The target was a cellulose binding domain-containing protein from Streptosporangiaceae, and the binder was a nanobody.

Target sequence: APSTQYQFYVIARDAAGNSSPPSGAVTFTTTSGGTGGGCSAAYKVTNSWQGNFQGEVTVQNTGTKATAGWTVKWTFPNGQKITTMWNGTYTQSGGDVTVKNAGYNGTLQPGASALLGFQATWTGTNGLPTGVTCTAS
Starting binder sequence: QVQLVESGGGLVQAGDSLRLSCAASGRTDSLYWMGWFRQAPGKERERVASINLGDDKTDYADSVKGRFTISRDNAKRTLYLQMNTLKPEDTAVYYCAAFGPGGDNYWGQGTQVTVSS

Predicted starting complex, target first:
């Protein structure tokens, strides 16, 4: 079956157990493992200014074996352009973004997560990607 | 062009405090955001604290809430990070970062903070 996109809010809890309402809905996409193990990616806007924003993507190993690396892809809907990234190496062509793990965070044990962050520009509207996919190797 | 220079790092004992400074020079009047990041060898770079320069809203990573305070002095064009109750896990190179119009991104060279037990 094709990958099924689930749209629900992933609510992060702080150390005191508080939950926050989502700001800029989180898209959770599960990719069935074809050539790699399973992983998921959750996209979140963490801060926004006029014309610029900061985002984070959490990558989780959903499989039963450690990953050797991971790749996340998404498509920006409104001409957003990444200007810097940490904890990942990106390329962008038009709206299409590909991110590969950094040299130090590609190995994830089952259930473990990596967090990448970026800043990007936007004009007019800063819409969420319609899908975020993850492939583990 | 904007230049960022961090200072104030060093070797301290667990439980101590340090204050980091980031001197900004050049065309700083158009910046939208400033913040502190940190990275230890073999670990992911972590956003530690940030301030939105339009409304002064601050934000902190969970790992430092209640211990670290970001602030700024516009007259001196300096960003500060007050780090209290330091722990060995706070050991890292700390970087000042700033963003401005047109996607301009500026990073300092980093200052080492080492917290011994």
């Amino acid at each position: 079956a094709p990958s099924t996109q689930y749209q629900f809010y992933v609510i992060a809890r702080d150390a005191a157990g508080n939950s926050s309402p989502p700001s800029g809905a989180v898209t959770f996409t599960t990719t069935s493992g074809g050539t790699g193990g399973g992983c998921s990616a959750a996209y979140k806007v963490t801060n926004s200014w006029q014309g610029n924003f900061q985002g984070e993507v959490t990558v989780q190993n959903t499989g039963t074996k450690a990953t050797a690396g991971w790749t996340v892809k998404w498509t920006f809907p409104n001409g957003q352009k990444i200007t810097t990234m940490w904890n990942g190496t990106y390329t962008q062509s038009g709206g299409d973004v590909t991110v590969k793990n950094a040299g130090y965070n590609g190995t994830l044990q089952p259930g473990a997560s990596a967090l990448l962050g970026f800043q990007a520009t936007w004009t007019g509207t800063n819409g969420l990607p319609t899908g975020v996919t993850c492939t583990a190797s | 062009q904007v230049q960022l220079v961090e200072s104030g790092g060093g070797l301290v004992q667990a439980g101590d405090s340090l204050r980091l400074s980031c001197a900004a020079s050049g065309r700083t009047d158009s910046l939208y955001w400033m913040g502190w990041f940190r990275q230890a060898p073999g670990k992911e770079r972590e956003r530690v604290a940030s301030i939105n320069l339009g409304d002064d809203k601050t934000d902190y990573a969970d790992s430092v809430k209640g211990r670290f305070t970001i602030s700024r002095d516009n007259a001196k064009r300096t960003l500060y990070l007050q780090m209290n109750t330091l722990k060995p896990e706070d050991t890292a190179v700390y970087y000042c970062a700033a963003f401005g119009p047109g996607g301009d991104n500026y990073w300092g060279q980093g200052t080492q903070v080492t917290v011994s037990s």

All structures and binding effects described here were computed estimates, not measurements, and would need experimental confirmation.

The first step made a single mutation in the third binding loop (CDR3) of the starting design, Phe99 to Arg. Once this variant was considered, predicted binding to the target was expected to decrease relative to the current lead. The binder's Phe99 had packed on the target's Gln119, and the model gave no reliable placement for Arg99. A likely reason is that a long, charged chain is a poor substitute for a flat aromatic ring at this contact. The starting design remained the lead.

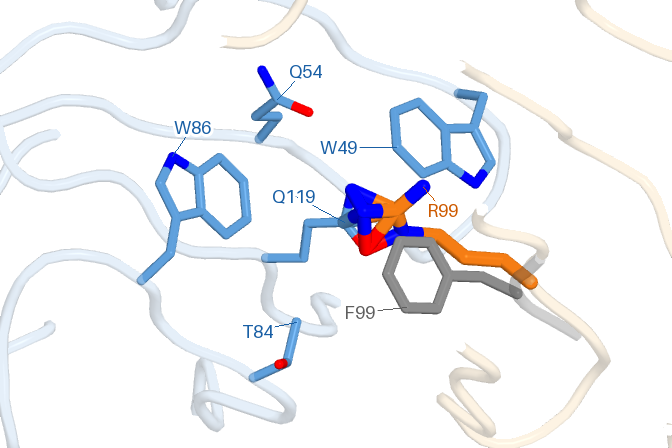
Close-up of Phe99 to Arg, with the old side chain in gray, the new one in orange and the target's Trp49, Gln54, Thr84, Trp86 and Gln119 in blue. In every panel, a dashed line is a polar contact in that particular model; the discussion ignores those that don't recur across predictions.

The second step changed Trp33, in the first binding loop (CDR1), to His. The predicted effect of this mutation on binding was detrimental. Trp33 had packed on the target's Trp49, whereas His33 could not be positioned with confidence. His is smaller and more polar than Trp, so it probably offered less aromatic surface to the target's Trp49. The lead was unchanged.

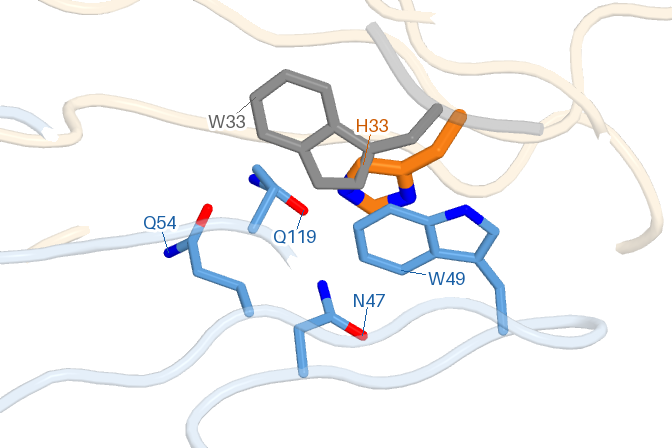
Close-up of Trp33 to His, with the target's Asn47, Trp49, Gln54 and Gln119.

The third step took the neighboring CDR1 residue, Tyr32, to Thr. In this variant, recognition of the target was predicted to be poorer. Tyr32 had also packed on the target's Trp49, and the new contacts of Thr32 were left unresolved. Thr is much shorter than Tyr, and may simply have been too small to maintain the contact. The starting design was kept.

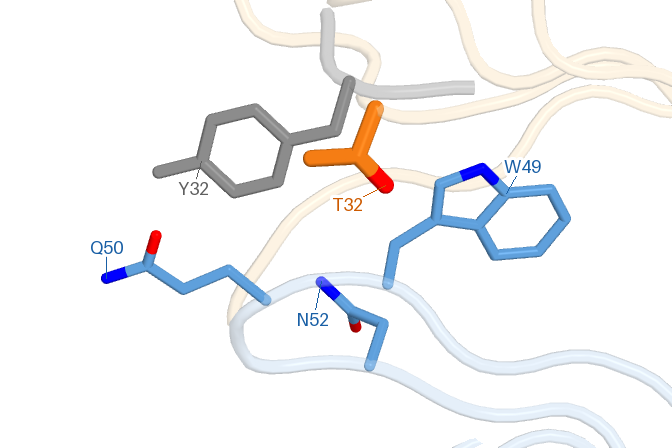
Close-up of Tyr32 to Thr, with the target's Trp49, Gln50 and Asn52.

The fourth step combined three mutations: Asn52 to Arg in the second binding loop (CDR2), and Gly102 to Phe and Asn105 to Lys in CDR3. With all three in place, predicted binding was expected to fall below that of the current lead. In the lead, the binder's Asn52 packed on the target's Trp49, Gly102 made only marginal contact with Thr121, and the binder's Asn105 hydrogen-bonded to Thr83 and packed on Thr84. None of the replacements was placed reliably. Two added positive charges and a bulky ring may have suited the site badly, but the step could not show which mutation did the harm. The lead stood.

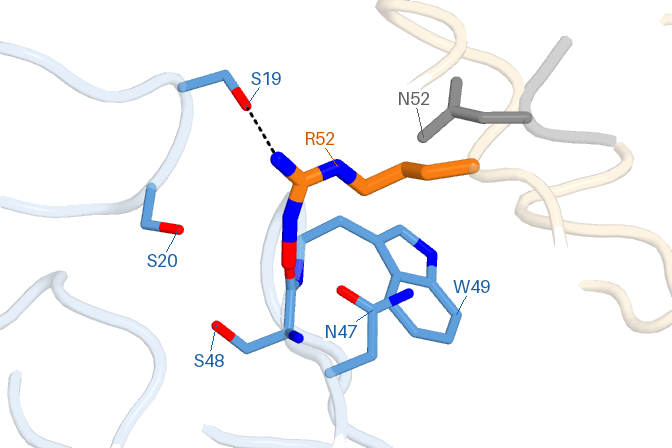
Close-up of Asn52 to Arg, with the target's Ser19, Ser20, Asn47, Ser48 and Trp49.

The fifth step returned to position 99 in CDR3, with Phe99 to Gln. The effect on binding was predicted to be detrimental. The lead's Phe99 packed on the target's Gln119, while the pose of Gln99 was too uncertain to interpret. Gln is polar and has no ring, so the loss of aromatic surface is a plausible cause. The starting design still led.

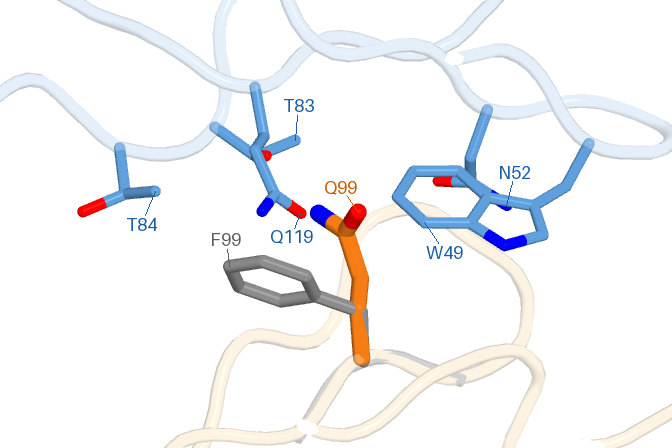
Close-up of Phe99 to Gln, with the variant laid onto the earlier design's pose and the target's Trp49, Asn52, Thr83, Thr84 and Gln119 shown.

The sixth step placed Phe at three positions together: Tyr32 to Phe and Trp33 to Phe in CDR1, and Asn52 to Phe in CDR2. Recognition of the target was predicted to be poorer. All three original residues had packed on the target's Trp49, and no dependable contacts were obtained for the three Phe side chains. The contacts did not explain the result, and the mutations could not be judged separately. The lead was retained.

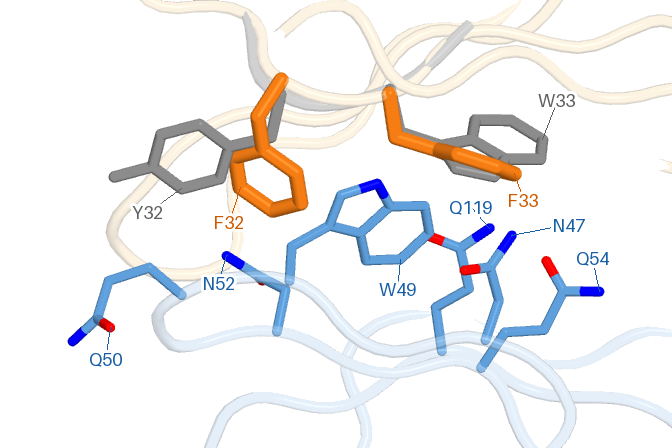
Close-up of Trp33 to Phe and Tyr32 to Phe, with the variant laid onto the earlier design's pose and the target's Asn47, Trp49, Gln50, Asn52, Gln54 and Gln119 shown.

The seventh step joined Asn52 to Phe in CDR2 with Phe99 to His and Gly103 to Glu in CDR3. Predicted binding was expected to increase by a large margin over the current lead. Phe52 still packed on the target's Trp49, and His99 still packed on Gln119. Gly103 had made only slight contact with the target's Asn52, Thr83 and Thr121, whereas Glu103 formed a salt bridge with Lys81 and packed on Thr83. The backbone of the binder's Gly102 also gained a hydrogen bond to the target's Asn52. The pairing of opposite charges probably helped, although the gain belonged to the three mutations together. This variant became the current lead.

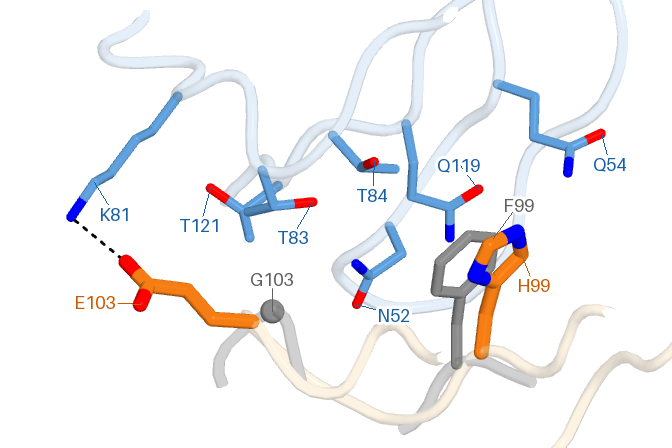
Close-up of Phe99 to His and Gly103 to Glu, with the target's Asn52, Gln54, Lys81, Thr83, Thr84, Gln119 and Thr121.

The eighth step made one mutation in the new lead, Trp33 to Phe in CDR1. Its predicted effect on binding was strongly detrimental. Trp33 now packed on both Trp49 and Gln54 of the target, and Phe33 had no trustworthy placement. Phe keeps an aromatic ring but a smaller one, which suggests that the size of Trp mattered here. The lead did not change.

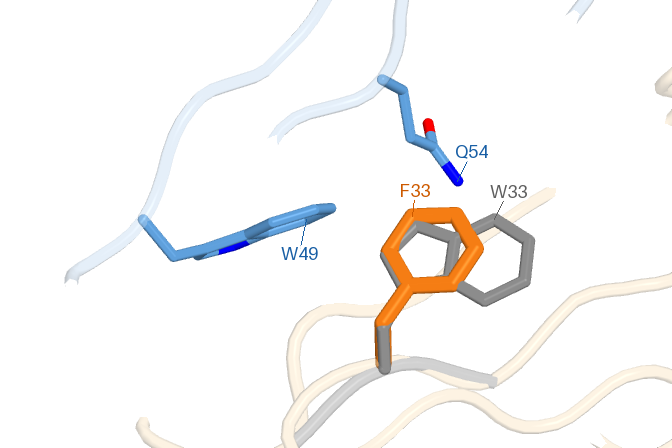
Close-up of Trp33 to Phe, with the variant laid onto the earlier design's pose and the target's Trp49 and Gln54 shown.

The ninth step combined Trp33 to Phe in CDR1 with His99 to Phe and Asn105 to Ala in CDR3. Recognition of the target was predicted to be much poorer. The lead's Trp33 packed on Trp49 and Gln54, His99 packed on Gln119, and the binder's Asn105 hydrogen-bonded to Thr83 and packed on Thr84. The variant's own contacts could not be read with confidence. Phe33 had already been strongly unfavorable alone, so it may have accounted for much of the loss, but the shares of the other two remained open. The lead was kept.

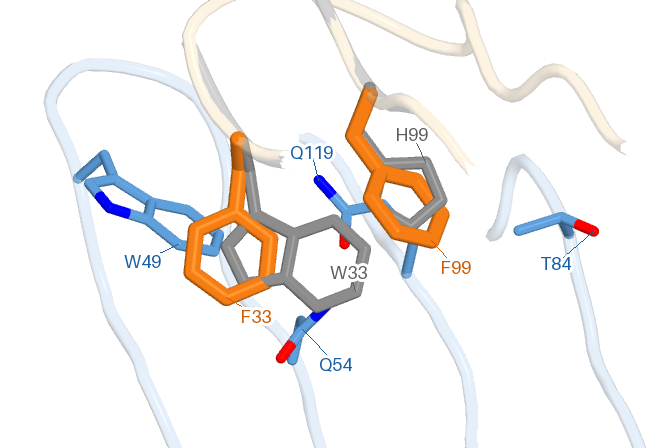
Close-up of Trp33 to Phe and His99 to Phe, with the variant laid onto the earlier design's pose and the target's Trp49, Gln54, Thr84 and Gln119 shown.

The tenth step changed Phe52 to Leu in CDR2, and Pro101 to Trp and Asn105 to Leu in CDR3. Predicted binding was expected to decrease greatly relative to the current lead. Phe52 had packed on the target's Trp49, Pro101 had only grazed the target's Asn52, and the binder's Asn105 had held Thr83 by a hydrogen bond while packing on Thr84. The replacements were not confidently modelled. Leu105 cannot hydrogen-bond through its side chain, which may have contributed, but the three effects were not separated. The lead stood.

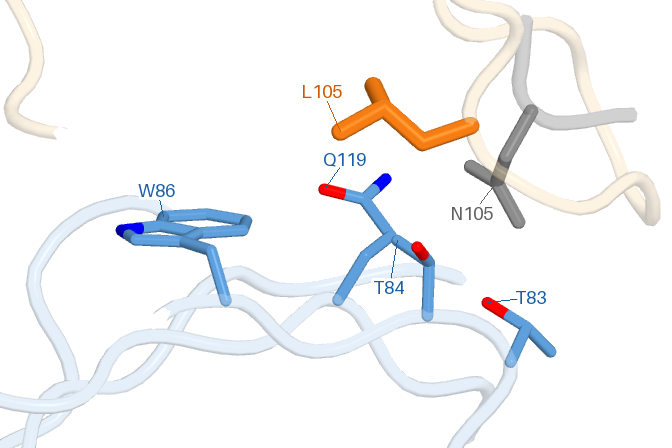
Close-up of Asn105 to Leu, with the variant laid onto the earlier design's pose and the target's Thr83, Thr84, Trp86 and Gln119 shown.

The eleventh step tested Asn105 to Leu in CDR3 by itself. The effect on binding was predicted to be highly detrimental. The lead's Asn105 made a hydrogen bond to the target's Thr83 and packed on Thr84, and Leu105 was not placed with any certainty. Leu is of similar size but nonpolar, so the missing polar group is the likelier problem. The lead was unchanged.

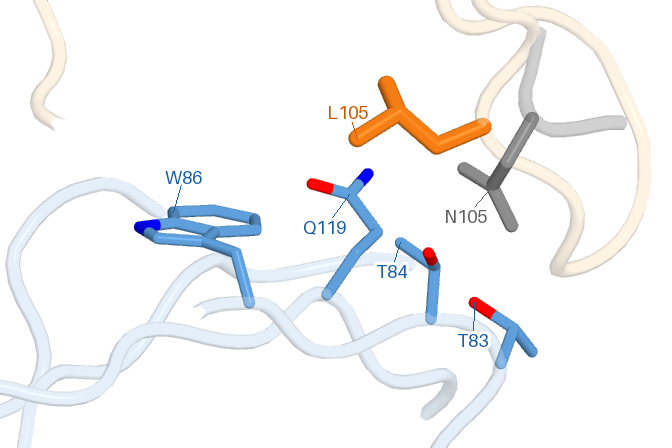
Close-up of Asn105 to Leu, with the variant laid onto the earlier design's pose and the target's Thr83, Thr84, Trp86 and Gln119 shown.

The twelfth step changed the same residue, Asn105, to Ala. In this variant, recognition of the target was predicted to be far poorer. The contacts at stake were again those with Thr83 and Thr84, and the model left those of Ala105 undetermined. Like Leu, Ala has no side-chain polar group to hydrogen-bond with Thr83, which fits the result. The lead remained in place.

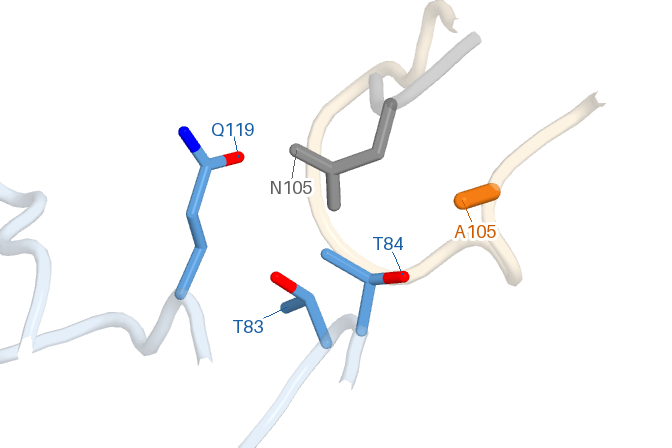
Close-up of Asn105 to Ala, with the target's Thr83, Thr84 and Gln119.

The thirteenth step combined Phe52 to Glu in CDR2 with Gly102 to Ala and Glu103 to Ile in CDR3. Predicted binding was expected to drop far below that of the current lead. Phe52 had packed on Trp49, the backbone of Gly102 had hydrogen-bonded to the target's Asn52, and Glu103 had formed the salt bridge with Lys81 and packed on Thr83. No firm contacts could be assigned to the new residues. Ile103 is uncharged and cannot form a salt bridge, a probable part of the loss, though no single mutation could be blamed. The lead was retained.

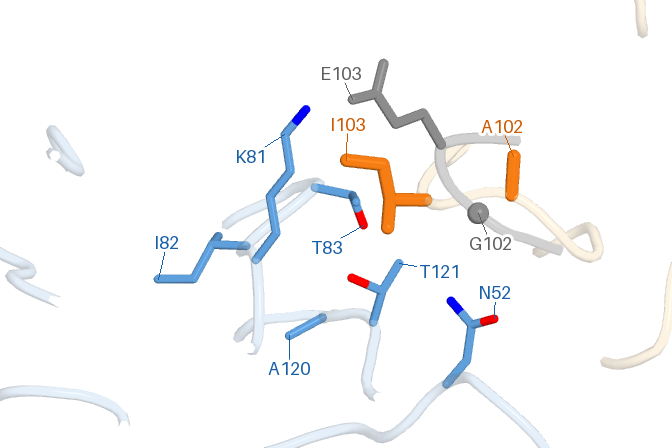
Close-up of Glu103 to Ile and Gly102 to Ala, with the variant laid onto the earlier design's pose and the target's Asn52, Lys81, Ile82, Thr83, Ala120 and Thr121 shown.

The fourteenth step changed Tyr32 to Phe in CDR1. The predicted effect on binding was detrimental. In the lead, Tyr32 packed on the target's Trp49 and Asn52 and hydrogen-bonded to that Asn52. Phe32 kept the packing but lost the hydrogen bond, as expected for a side chain without a hydroxyl group. The backbone hydrogen bond from Gly102 to the target's Asn52 also disappeared, while the binder's Asn105 gained packing on Thr83. The lost polar contact at position 32 probably outweighed that gain. The lead was kept.

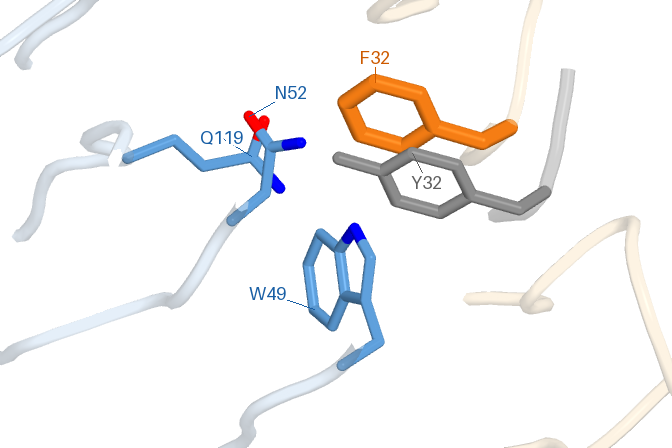
Close-up of Tyr32 to Phe, with the target's Trp49, Asn52 and Gln119.

The fifteenth step changed Tyr32 to Thr and Trp33 to Ser in CDR1, together with Phe52 to Asp in CDR2. Recognition of the target was predicted to be much poorer. All three lead residues packed on the target's Trp49, with Tyr32 also contacting Asn52 and Trp33 also contacting Gln54. The substitutes had no settled pose. Three aromatic rings had been exchanged for small polar or charged groups, which probably stripped much of the cover from Trp49, but the individual contributions were unknown. The lead stood.

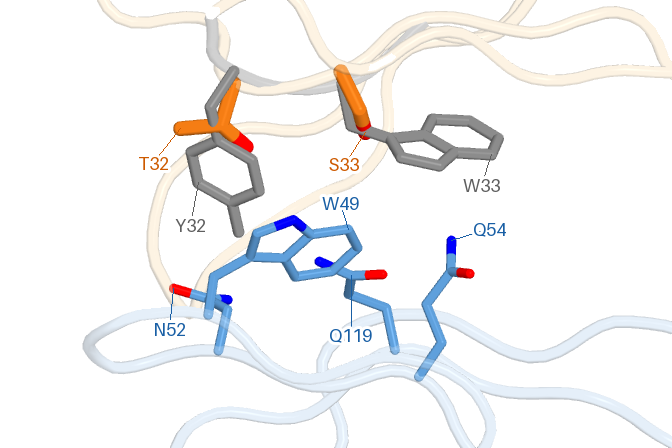
Close-up of Tyr32 to Thr and Trp33 to Ser, with the variant laid onto the earlier design's pose and the target's Trp49, Asn52, Gln54 and Gln119 shown.

The sixteenth step changed Tyr32 to Gln in CDR1. Predicted binding was expected to increase relative to the current lead. Gln32 hydrogen-bonded to both Trp49 and Asn52 of the target and still packed on Trp49, whereas Tyr32 had hydrogen-bonded only to Asn52. The backbone hydrogen bond from Gly102 was lost here too, so that contact was evidently not essential in the model. The longer polar side chain of Gln, compared with Thr, may explain why it could serve without a ring. This variant became the lead.

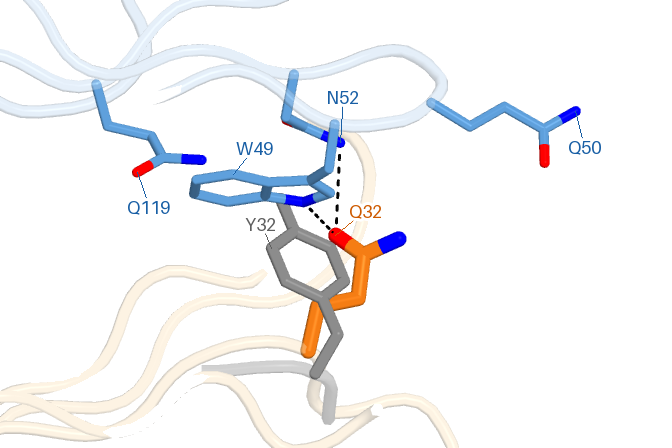
Close-up of Tyr32 to Gln, with the target's Trp49, Gln50, Asn52 and Gln119.

The overall best design was therefore this last variant, which carried Tyr32 to Gln, Asn52 to Phe, Phe99 to His and Gly103 to Glu. It was predicted to bind far better than the starting design, with moderate confidence in its modelled interface.

Final binder sequence: QVQLVESGGGLVQAGDSLRLSCAASGRTDSLQWMGWFRQAPGKERERVASIFLGDDKTDYADSVKGRFTISRDNAKRTLYLQMNTLKPEDTAVYYCAAHGPGEDNYWGQGTQVTVSS

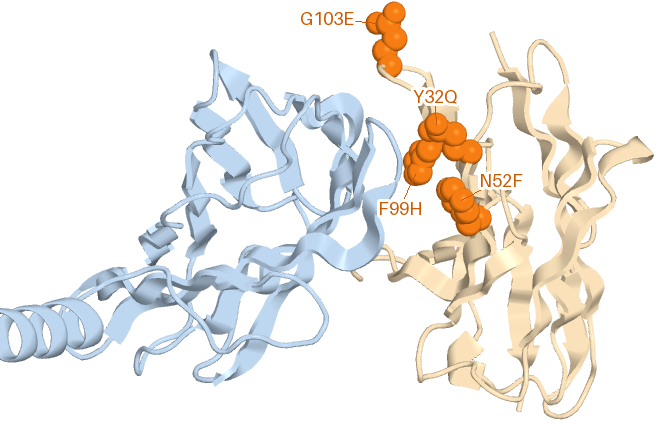
The whole final complex, with the target in pale blue, the binder in pale orange and the side chains that differ from the start as orange spheres.

Taken together, the predictions favored a binder that covered the target's Trp49 and added polar contacts around it. Position 33 called for Trp: His and Phe were each unfavorable alone, so a smaller ring did not suffice. Position 32 favored a side chain that could both reach Trp49 and hydrogen-bond. Gln did best, Tyr was next, and both Phe, which lacks the polar group, and the short Thr were worse. At position 52, Phe was part of the best design, while Leu, Glu, Asp and Arg appeared only in unfavorable combinations, so the preference for an aromatic ring there was likely but not isolated.

In CDR3, position 105 needed Asn or something equally able to hydrogen-bond to Thr83, since Ala and Leu were each strongly unfavorable alone. Position 99, facing Gln119, favored an aromatic ring. Arg and Gln were worse than Phe, and His was accepted within a favorable combination. An acidic residue at position 103 was promising because Lys81 lay within reach, but its benefit was never separated from its companions, and the salt bridge was not among the main contacts of the final model. Changes at Pro101 and Gly102 were tried only in unfavorable combinations, so leaving both alone was the cautious choice.

The framework residues Phe37, Gln39, Glu44 and Arg45 were never mutated. They contacted a separate patch around the target's Trp86, Asn87, Tyr104, Asn105 and Leu115 in both the first and final models, and keeping them was the safer course. What the predictions advised against was shrinking Trp33, removing the polar group at position 105, and placing short or purely nonpolar side chains at position 32.